Scientist: How does an antibody grip a surface where lysines and aspartates sit among hydrophobic side chains and exposed backbone? Burying those polar groups costs them their water, so they need new partners. Our target is a UPF0758 family protein from Gammaproteobacteria.

Its sequence is: MSERYSEYFSPVTPITKDAFKTRPCSLPLSHPDFKRPLASEVKALRKILGFSQADLGRLAGKRVTSKGCSHVRKWETDENKSEHRSIDLGVWRMMLYCAGVCSIGDDLDFIYNH

The starting antibody Fv is: VH: EVQLEQSGAELMKPGASVKISCKATGYTFTSYYMEWIKQRPGHSLEWIGEIFLFRGKTYYNEKVKGKVTFTADASSNTAYMQLSSLTSEDSAVYYCARSGYGEHYWGQGTTLTVSS VL: DIELTQSPATLSVTPGDSVSLSCRASQSVENVLHWYQQKSHESPRLLIKYASTRDSGIPSRFSGSGSGTDFTLSINSVETEDFGVYFCQQTFKYPPTFGGGTKLDIK

Predicted complex (target, then binder):
């Protein structure tokens, strides 16, 4: 198998709102092709929002201390590490709405079509 | 209806500074990006940068670093672009464009002419 | 920066002809590529977003295809209102960049 195949399949972490819109993690949660966001995608979208980890922790209703937010740090920890925790999908949808990737109207429209 | 209304044409001398405004009207409160695009006569469009109105976070094209400053006034839904140390290369039509939620709205353009 | 190369630079056609405009990216932009139309003395108008999705209100004679690095805007049966300059734009990576444009002229 040539290197050209792996180049076309290489997963690139989105760094723009437009690049996020095309990803499986931006699909409505009940969409059959939906995939949970990667830790790198959570971090990237937080940076698009201009949020600190503490800011995101407050949005998510998590405990925030002077050291930041441990929940957010764990969401952004590589999936291969034992500390990793999956982001609450409701919080993920809120981040997408805030960043202008999609709107709650998009989700409502999806519900009516299924 | 959403409209982006830009400030009027500017005739400036080299070395001066100018501030172009872009006012959004006819919309409900939501988060938006305001992008700025330059077009010199007979040339393609060039992205200058954007400001995310939610938090005032800015992104600049590296090519305009130090030349351009974005600001915004959330209470009036107005974004501003300031160009400093003007040269003839800054003569162009400047567009604002609002993006987010799959929406794209363009202002009418502001013509800047820099001549001695 | 991701360079977008449009060809041809100018395309002269008679109303009713069908045409294809090419945009090639210097590296993959996946499908995060958009097409704009600009008529003389007007601001750009979004036609196609994400390579193949028509924006609201855009006539069905406009269509887009491609992914990765090679993209095409097709106009089936050109109308007199379609003459102008067409730009592709990528917003996959910062900075967003535009192609040099294809001018569609009446023959």

Colleague: The structures and every change in binding are computed predictions, unconfirmed by measurement. Numbering is sequential along each chain. Antibody residues carry HC or LC, for heavy or light chain, and unmarked residues are the target's. Each round is built on the running best and compared with it.

Scientist: What does HC Y59V do in CDR-H2?

Colleague: It ranks higher and becomes the running best. The tyrosine only grazes Lys47 and Ile48, and valine makes no lasting contact. Perhaps a bulky ring doing so little is better removed, but no new interaction explains the gain.

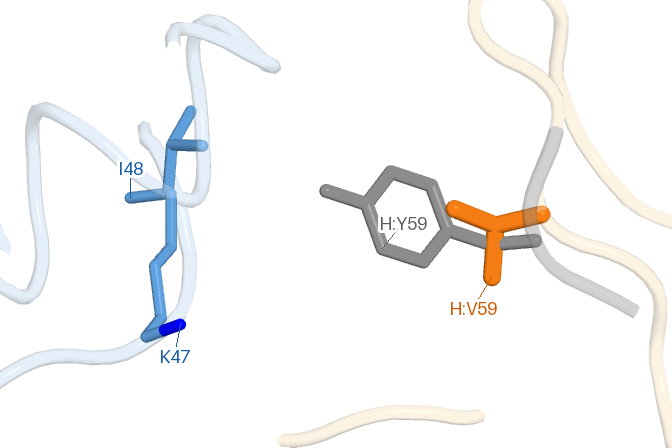
HC Y59V, with the old side chain gray, the new one orange, and target Lys47 and Ile48 blue. Only one of the repeated predictions is pictured each time, with dashes for its possible hydrogen bonds; the description keeps to bonds found in a majority of the models.

Scientist: And HC Y101I, in CDR-H3?

Colleague: That ranks far lower. The tyrosine hydrogen-bonds to the backbone of Tyr97 and pairs backbone to backbone with target Gly100. Isoleucine still lies against Gly100, Cys102 and Ser103 but makes neither bond, and HC Tyr33 loses hold of Ala99. Hydrophobic packing alone seems insufficient here.

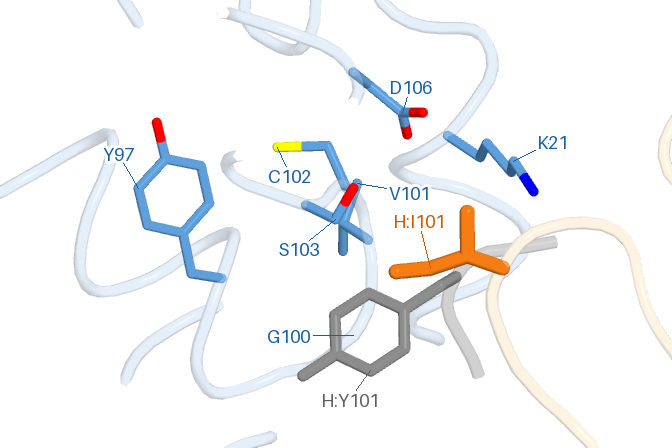
HC Y101I beside target Tyr97, Gly100, Cys102 and Ser103.

Scientist: What about LC T91L, in CDR-L3?

Colleague: The ranking is about level, so threonine stays. Leucine keeps the backbone bond to Thr16 and the packing against Asp18, but cannot hydrogen-bond to that carboxylate. LC Phe92 also loses its bond to Thr16, while HC Lys57 gains one to the Lys47 backbone, which may compensate.

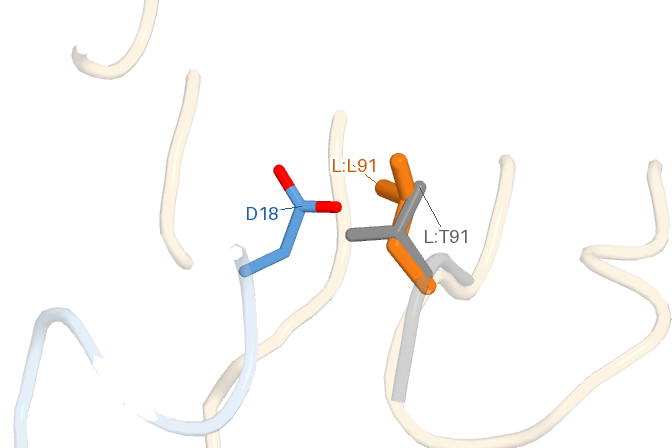
LC T91L next to target Asp18.

Scientist: And LC T91Y?

Colleague: It ranks lower. Tyrosine trades the hydrogen bond to Asp18 for one to Lys17, and LC Phe92 again loses its bond to Thr16. New polar contacts appear nearby, so the contacts don't readily explain the drop. The ring may crowd this spot.

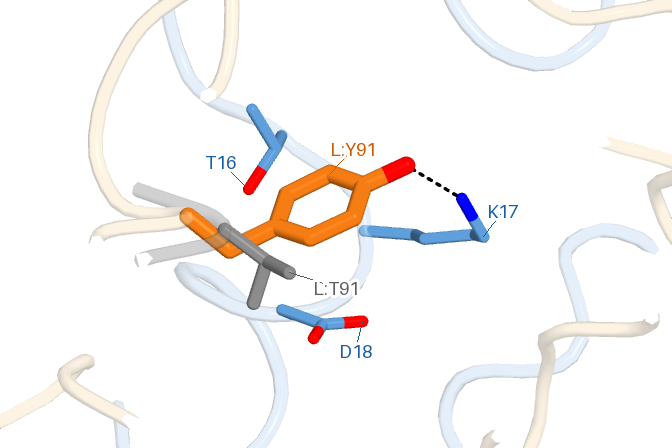
LC T91Y among target Thr16, Lys17 and Asp18.

Scientist: Suppose HC R55H in CDR-H2 comes with HC G100E in CDR-H3?

Colleague: The pair ranks far lower. Histidine still meets Phe51 but gives up arginine's salt bridge to Asp55. Glutamate finds no stable partner where glycine sat close to Lys17 and target Gly100. The antibody shifts, and HC Tyr101 loses its hydrogen bonds. Either mutation could be responsible.

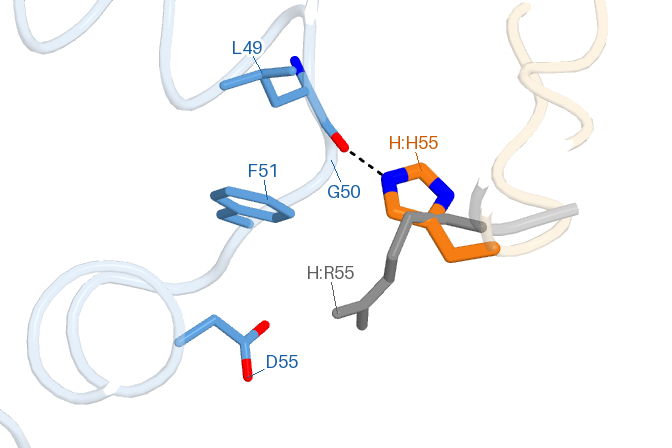
HC R55H near target Phe51 and Asp55.

Scientist: How does LC Y94S fare in CDR-L3?

Colleague: Far lower. The tyrosine rests against Thr16, and with serine the antibody can no longer be placed reliably on the target. The ring presumably supplies a supporting surface that so small a side chain cannot.

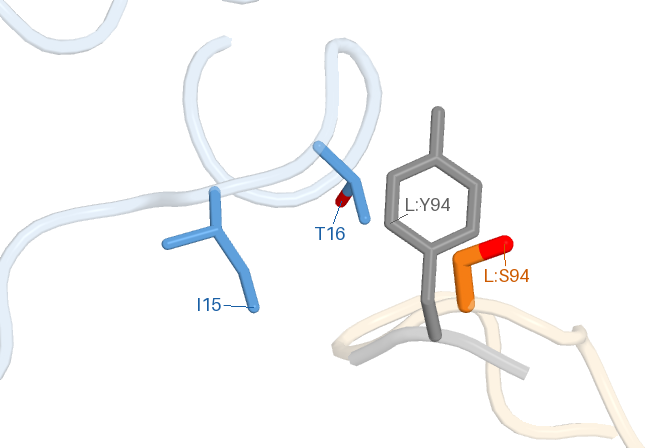
LC Y94S beside target Ile15 and Thr16.

Scientist: What of HC Y101M together with LC Y94A?

Colleague: This round ranks far lower too. Methionine only brushes Lys21, Gly100 and Val101, without tyrosine's bonds to the target backbone, and alanine hardly reaches Thr16. Both aromatic contacts go at once, so their costs can't be separated.

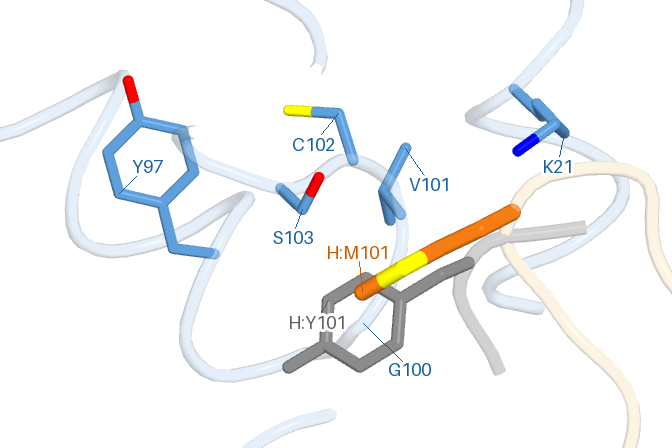
HC Y101M with target Lys21, Tyr97, Gly100 and Val101.

Scientist: And HC E35G in CDR-H1 with LC T91A?

Colleague: They rank far lower, and no dependable binding arrangement emerges. Glycine removes a negative charge near Lys17, and alanine removes the hydroxyl that serves Asp18. Leucine is tolerated without that hydroxyl, so its loss alone is an unlikely explanation.

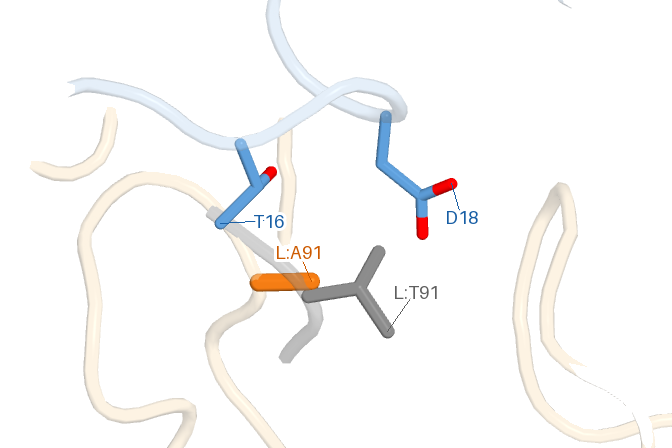
LC T91A near target Thr16 and Asp18.

Scientist: What happens with HC G102N in CDR-H3 and LC Y50T in CDR-L2?

Colleague: The design ranks far lower. The tyrosine spans Asp18, Lys21 and Thr22 and bonds to the Asp18 backbone, whereas threonine just reaches Thr22. Asparagine loses glycine's faint contact with Lys21. The antibody moves, and HC Tyr33 and HC Tyr101 lose their bonds to Ala99 and Tyr97, so the disturbance seems to spread.

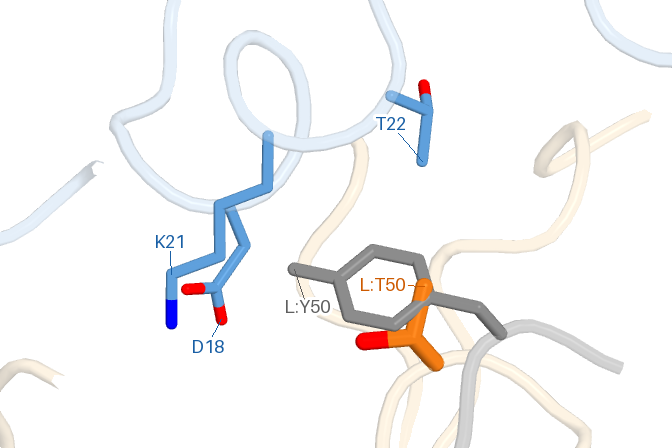
LC Y50T facing target Asp18, Lys21 and Thr22.

Scientist: How about HC Y101T with LC V32R in CDR-L1?

Colleague: These rank far lower, with no trustworthy model of the complex. Threonine lacks tyrosine's reach toward Tyr97, and arginine puts a long, charged chain where valine fits against Asp18 and Ala19. Either could spoil the fit.

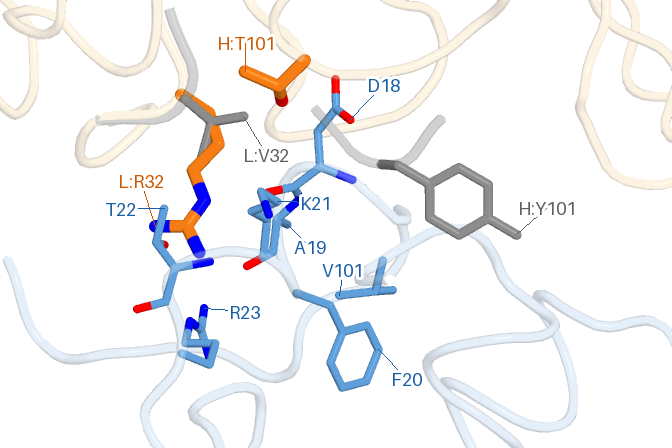
HC Y101T and LC V32R, overlaid on the earlier design's pose, near target Asp18, Ala19, Lys21 and Val101.

Scientist: What does HC H104Y do in CDR-H3?

Colleague: It ranks higher and joins the running best. Histidine scarcely meets Asp18, while tyrosine hydrogen-bonds to it, probably because the longer side chain brings a donor within range of the carboxylate. LC Tyr50 also gains a bond to Asp18, and LC Tyr94 now leans on Ile15.

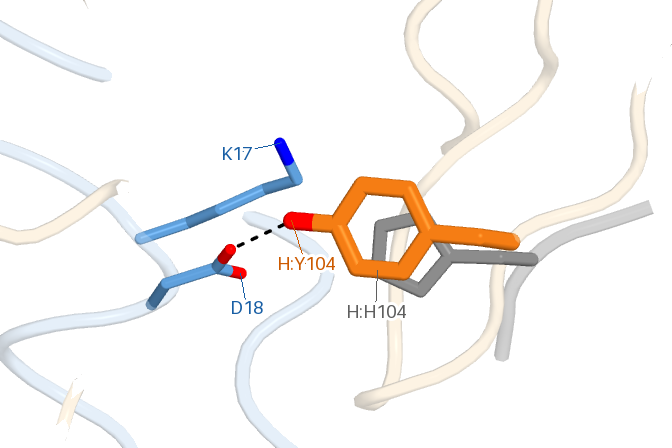
HC H104Y beside target Lys17 and Asp18.

Scientist: And LC N31E, in CDR-L1?

Colleague: Its rank is essentially unchanged, so it isn't kept. Glutamate sits against Thr22, which asparagine only skims, but LC Tyr94 loses Ile15. The two changes may cancel.

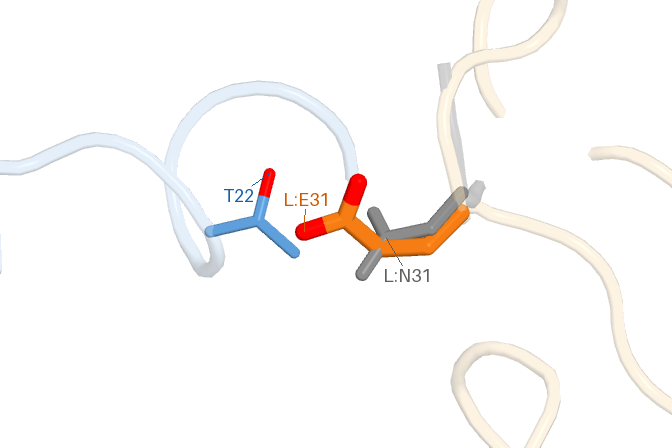
LC N31E next to target Thr22.

Scientist: Where does LC Y94T land?

Colleague: Lower than the running best. Tyrosine now covers both Ile15 and Thr16, and threonine makes only glancing contact with them. As with serine, a short side chain appears unable to replace the ring.

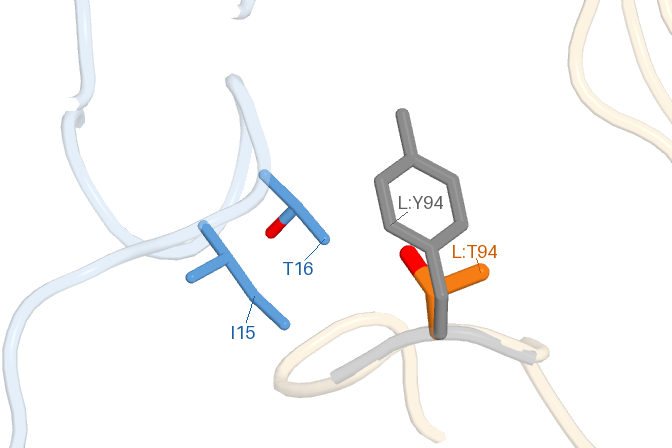
LC Y94T with target Ile15 and Thr16.

Scientist: What about LC Y50N?

Colleague: It ranks lower. Asparagine retains Thr22 but loses the packing against Asp18 and Lys21, along with the hydrogen bond to Asp18. As a lone mutation, it suggests that polarity cannot substitute for the tyrosine's breadth.

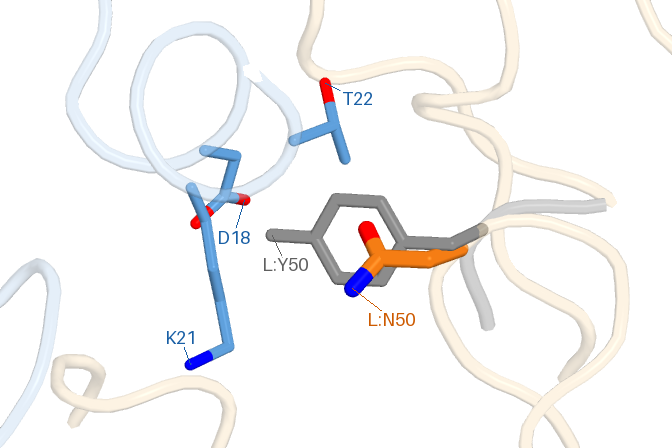
LC Y50N near target Asp18, Lys21 and Thr22.

Scientist: And HC F52L in CDR-H2 with LC Y50I?

Colleague: Together they rank far lower. Leucine preserves phenylalanine's contact with Leu49, but isoleucine keeps only Thr22 of the tyrosine's partners, and HC Tyr33 loses its bond to Ala99. That echoes the other LC Tyr50 replacements, although the leucine may contribute.

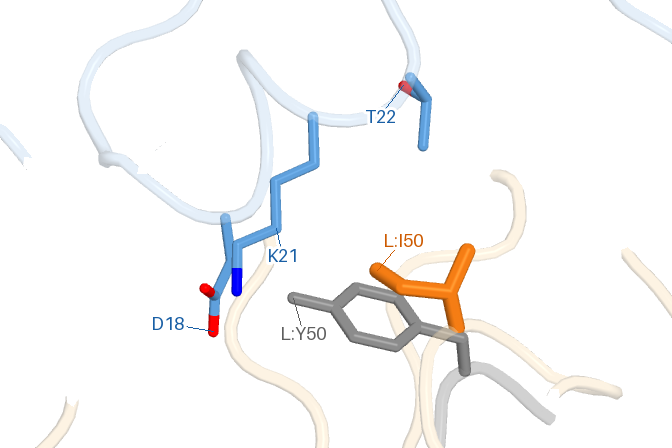
LC Y50I alongside target Asp18, Lys21 and Thr22.

Scientist: What comes of LC N31I in CDR-L1 with LC K93G in CDR-L3?

Colleague: The pair ranks higher, and both enter the running best. Isoleucine settles against Thr22, plausibly suiting its methyl group, where asparagine hardly reached. Lysine only skirted Val12 and Thr16, and glycine lightly meets Ile15 and Thr16. Better packing, removal of an unpaired charge or a freer loop could each help, and neither mutation is tested alone.

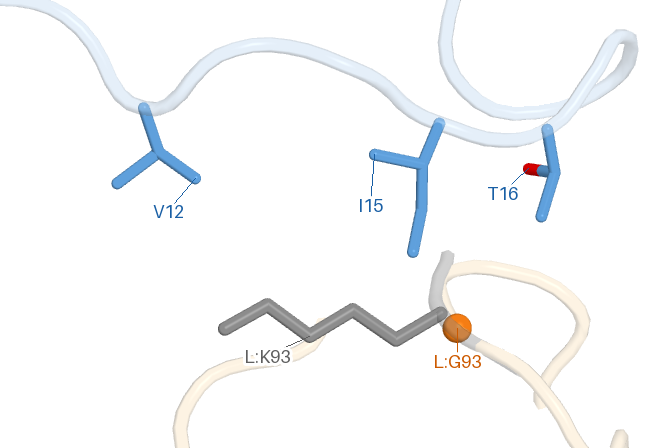
LC K93G near target Val12, Ile15 and Thr16.

Scientist: How does HC F54R do in CDR-H2?

Colleague: It ranks about the same and isn't adopted. The phenylalanine touches Phe51 in the starting design but has no persistent contact by now, and arginine merely grazes Cys98. LC Glu30 gains a bond to Ser10 without evident benefit. The position looks peripheral.

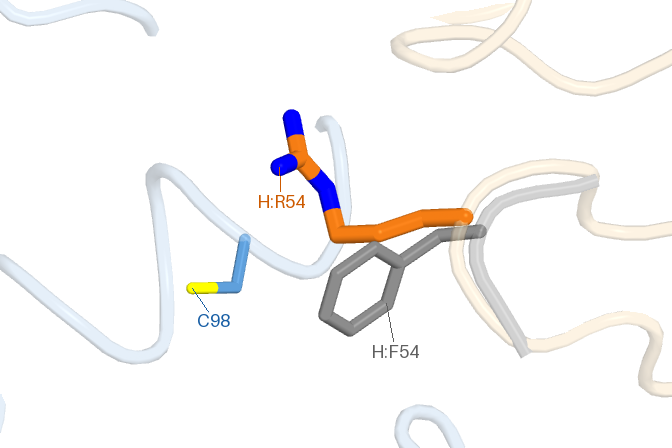
HC F54R beside target Cys98.

Scientist: And HC F54R combined with LC F92N in CDR-L3?

Colleague: Again roughly a tie, so the running best stands. Arginine behaves as before. Asparagine gives up phenylalanine's packing against Val12 and Ala19 and its backbone bond to Thr16, leaving only faint contacts. The contacts don't explain why that is tolerated.

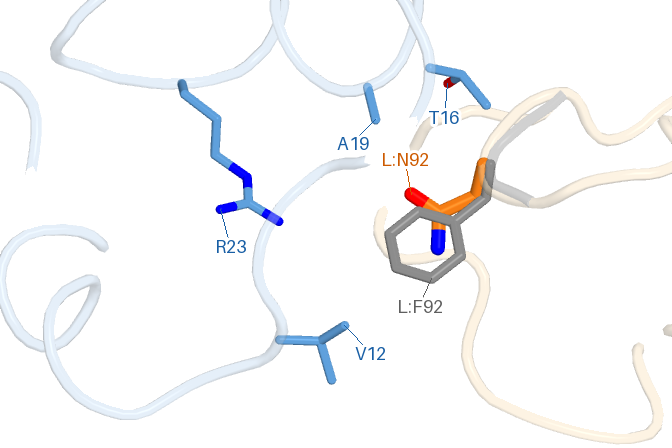
LC F92N among target Val12, Thr16, Ala19 and Arg23.

Scientist: Which design is best overall?

Colleague: The one carrying HC Y59V, HC H104Y, LC N31I and LC K93G. It ranks far higher than the start, and its interface is predicted with confidence.

Its sequence is: VH: EVQLEQSGAELMKPGASVKISCKATGYTFTSYYMEWIKQRPGHSLEWIGEIFLFRGKTVYNEKVKGKVTFTADASSNTAYMQLSSLTSEDSAVYYCARSGYGEYYWGQGTTLTVSS VL: DIELTQSPATLSVTPGDSVSLSCRASQSVEIVLHWYQQKSHESPRLLIKYASTRDSGIPSRFSGSGSGTDFTLSINSVETEDFGVYFCQQTFGYPPTFGGGTKLDIK

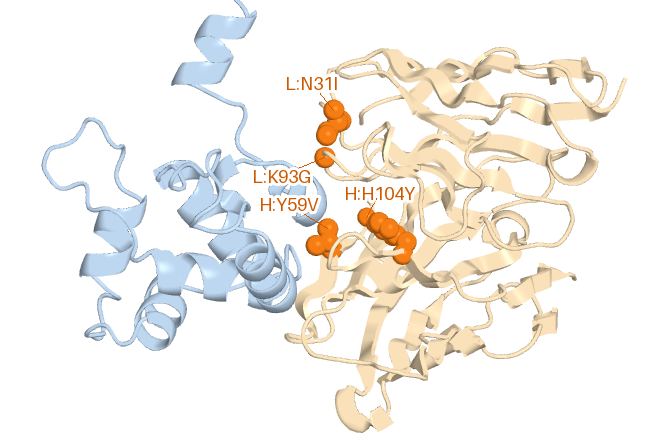
The whole final complex, with the target pale blue, the antibody pale orange, and side chains that differ from the start as orange spheres.

Scientist: So what does this target want from a binder?

Colleague: The predictions favor tyrosines that supply broad packing, hydrogen bonds or both. HC Tyr101 binds the backbone at Tyr97 and Gly100, LC Tyr50 lies across Asp18, Lys21 and Thr22, LC Tyr94 covers Ile15 and Thr16, and HC Tyr104 reaches Asp18.

The favored design also pairs the target's charges: HC Glu35 with Lys17, HC Arg55 with Asp55, and LC Glu30 with Arg23. HC Tyr33 holds Ala99, while LC Ile31, LC Val32 and HC Phe52 add nonpolar packing, though no round isolates these contributions.

The predictions argue against replacing HC Tyr101, LC Tyr50 or LC Tyr94 with smaller, nonaromatic residues, and against tyrosine in place of LC Thr91. More tentatively, they discourage enlarging HC Gly100 or HC Gly102, since both rounds that do so shift the antibody. HC Phe54 and LC Phe92 appear to leave more room for variation.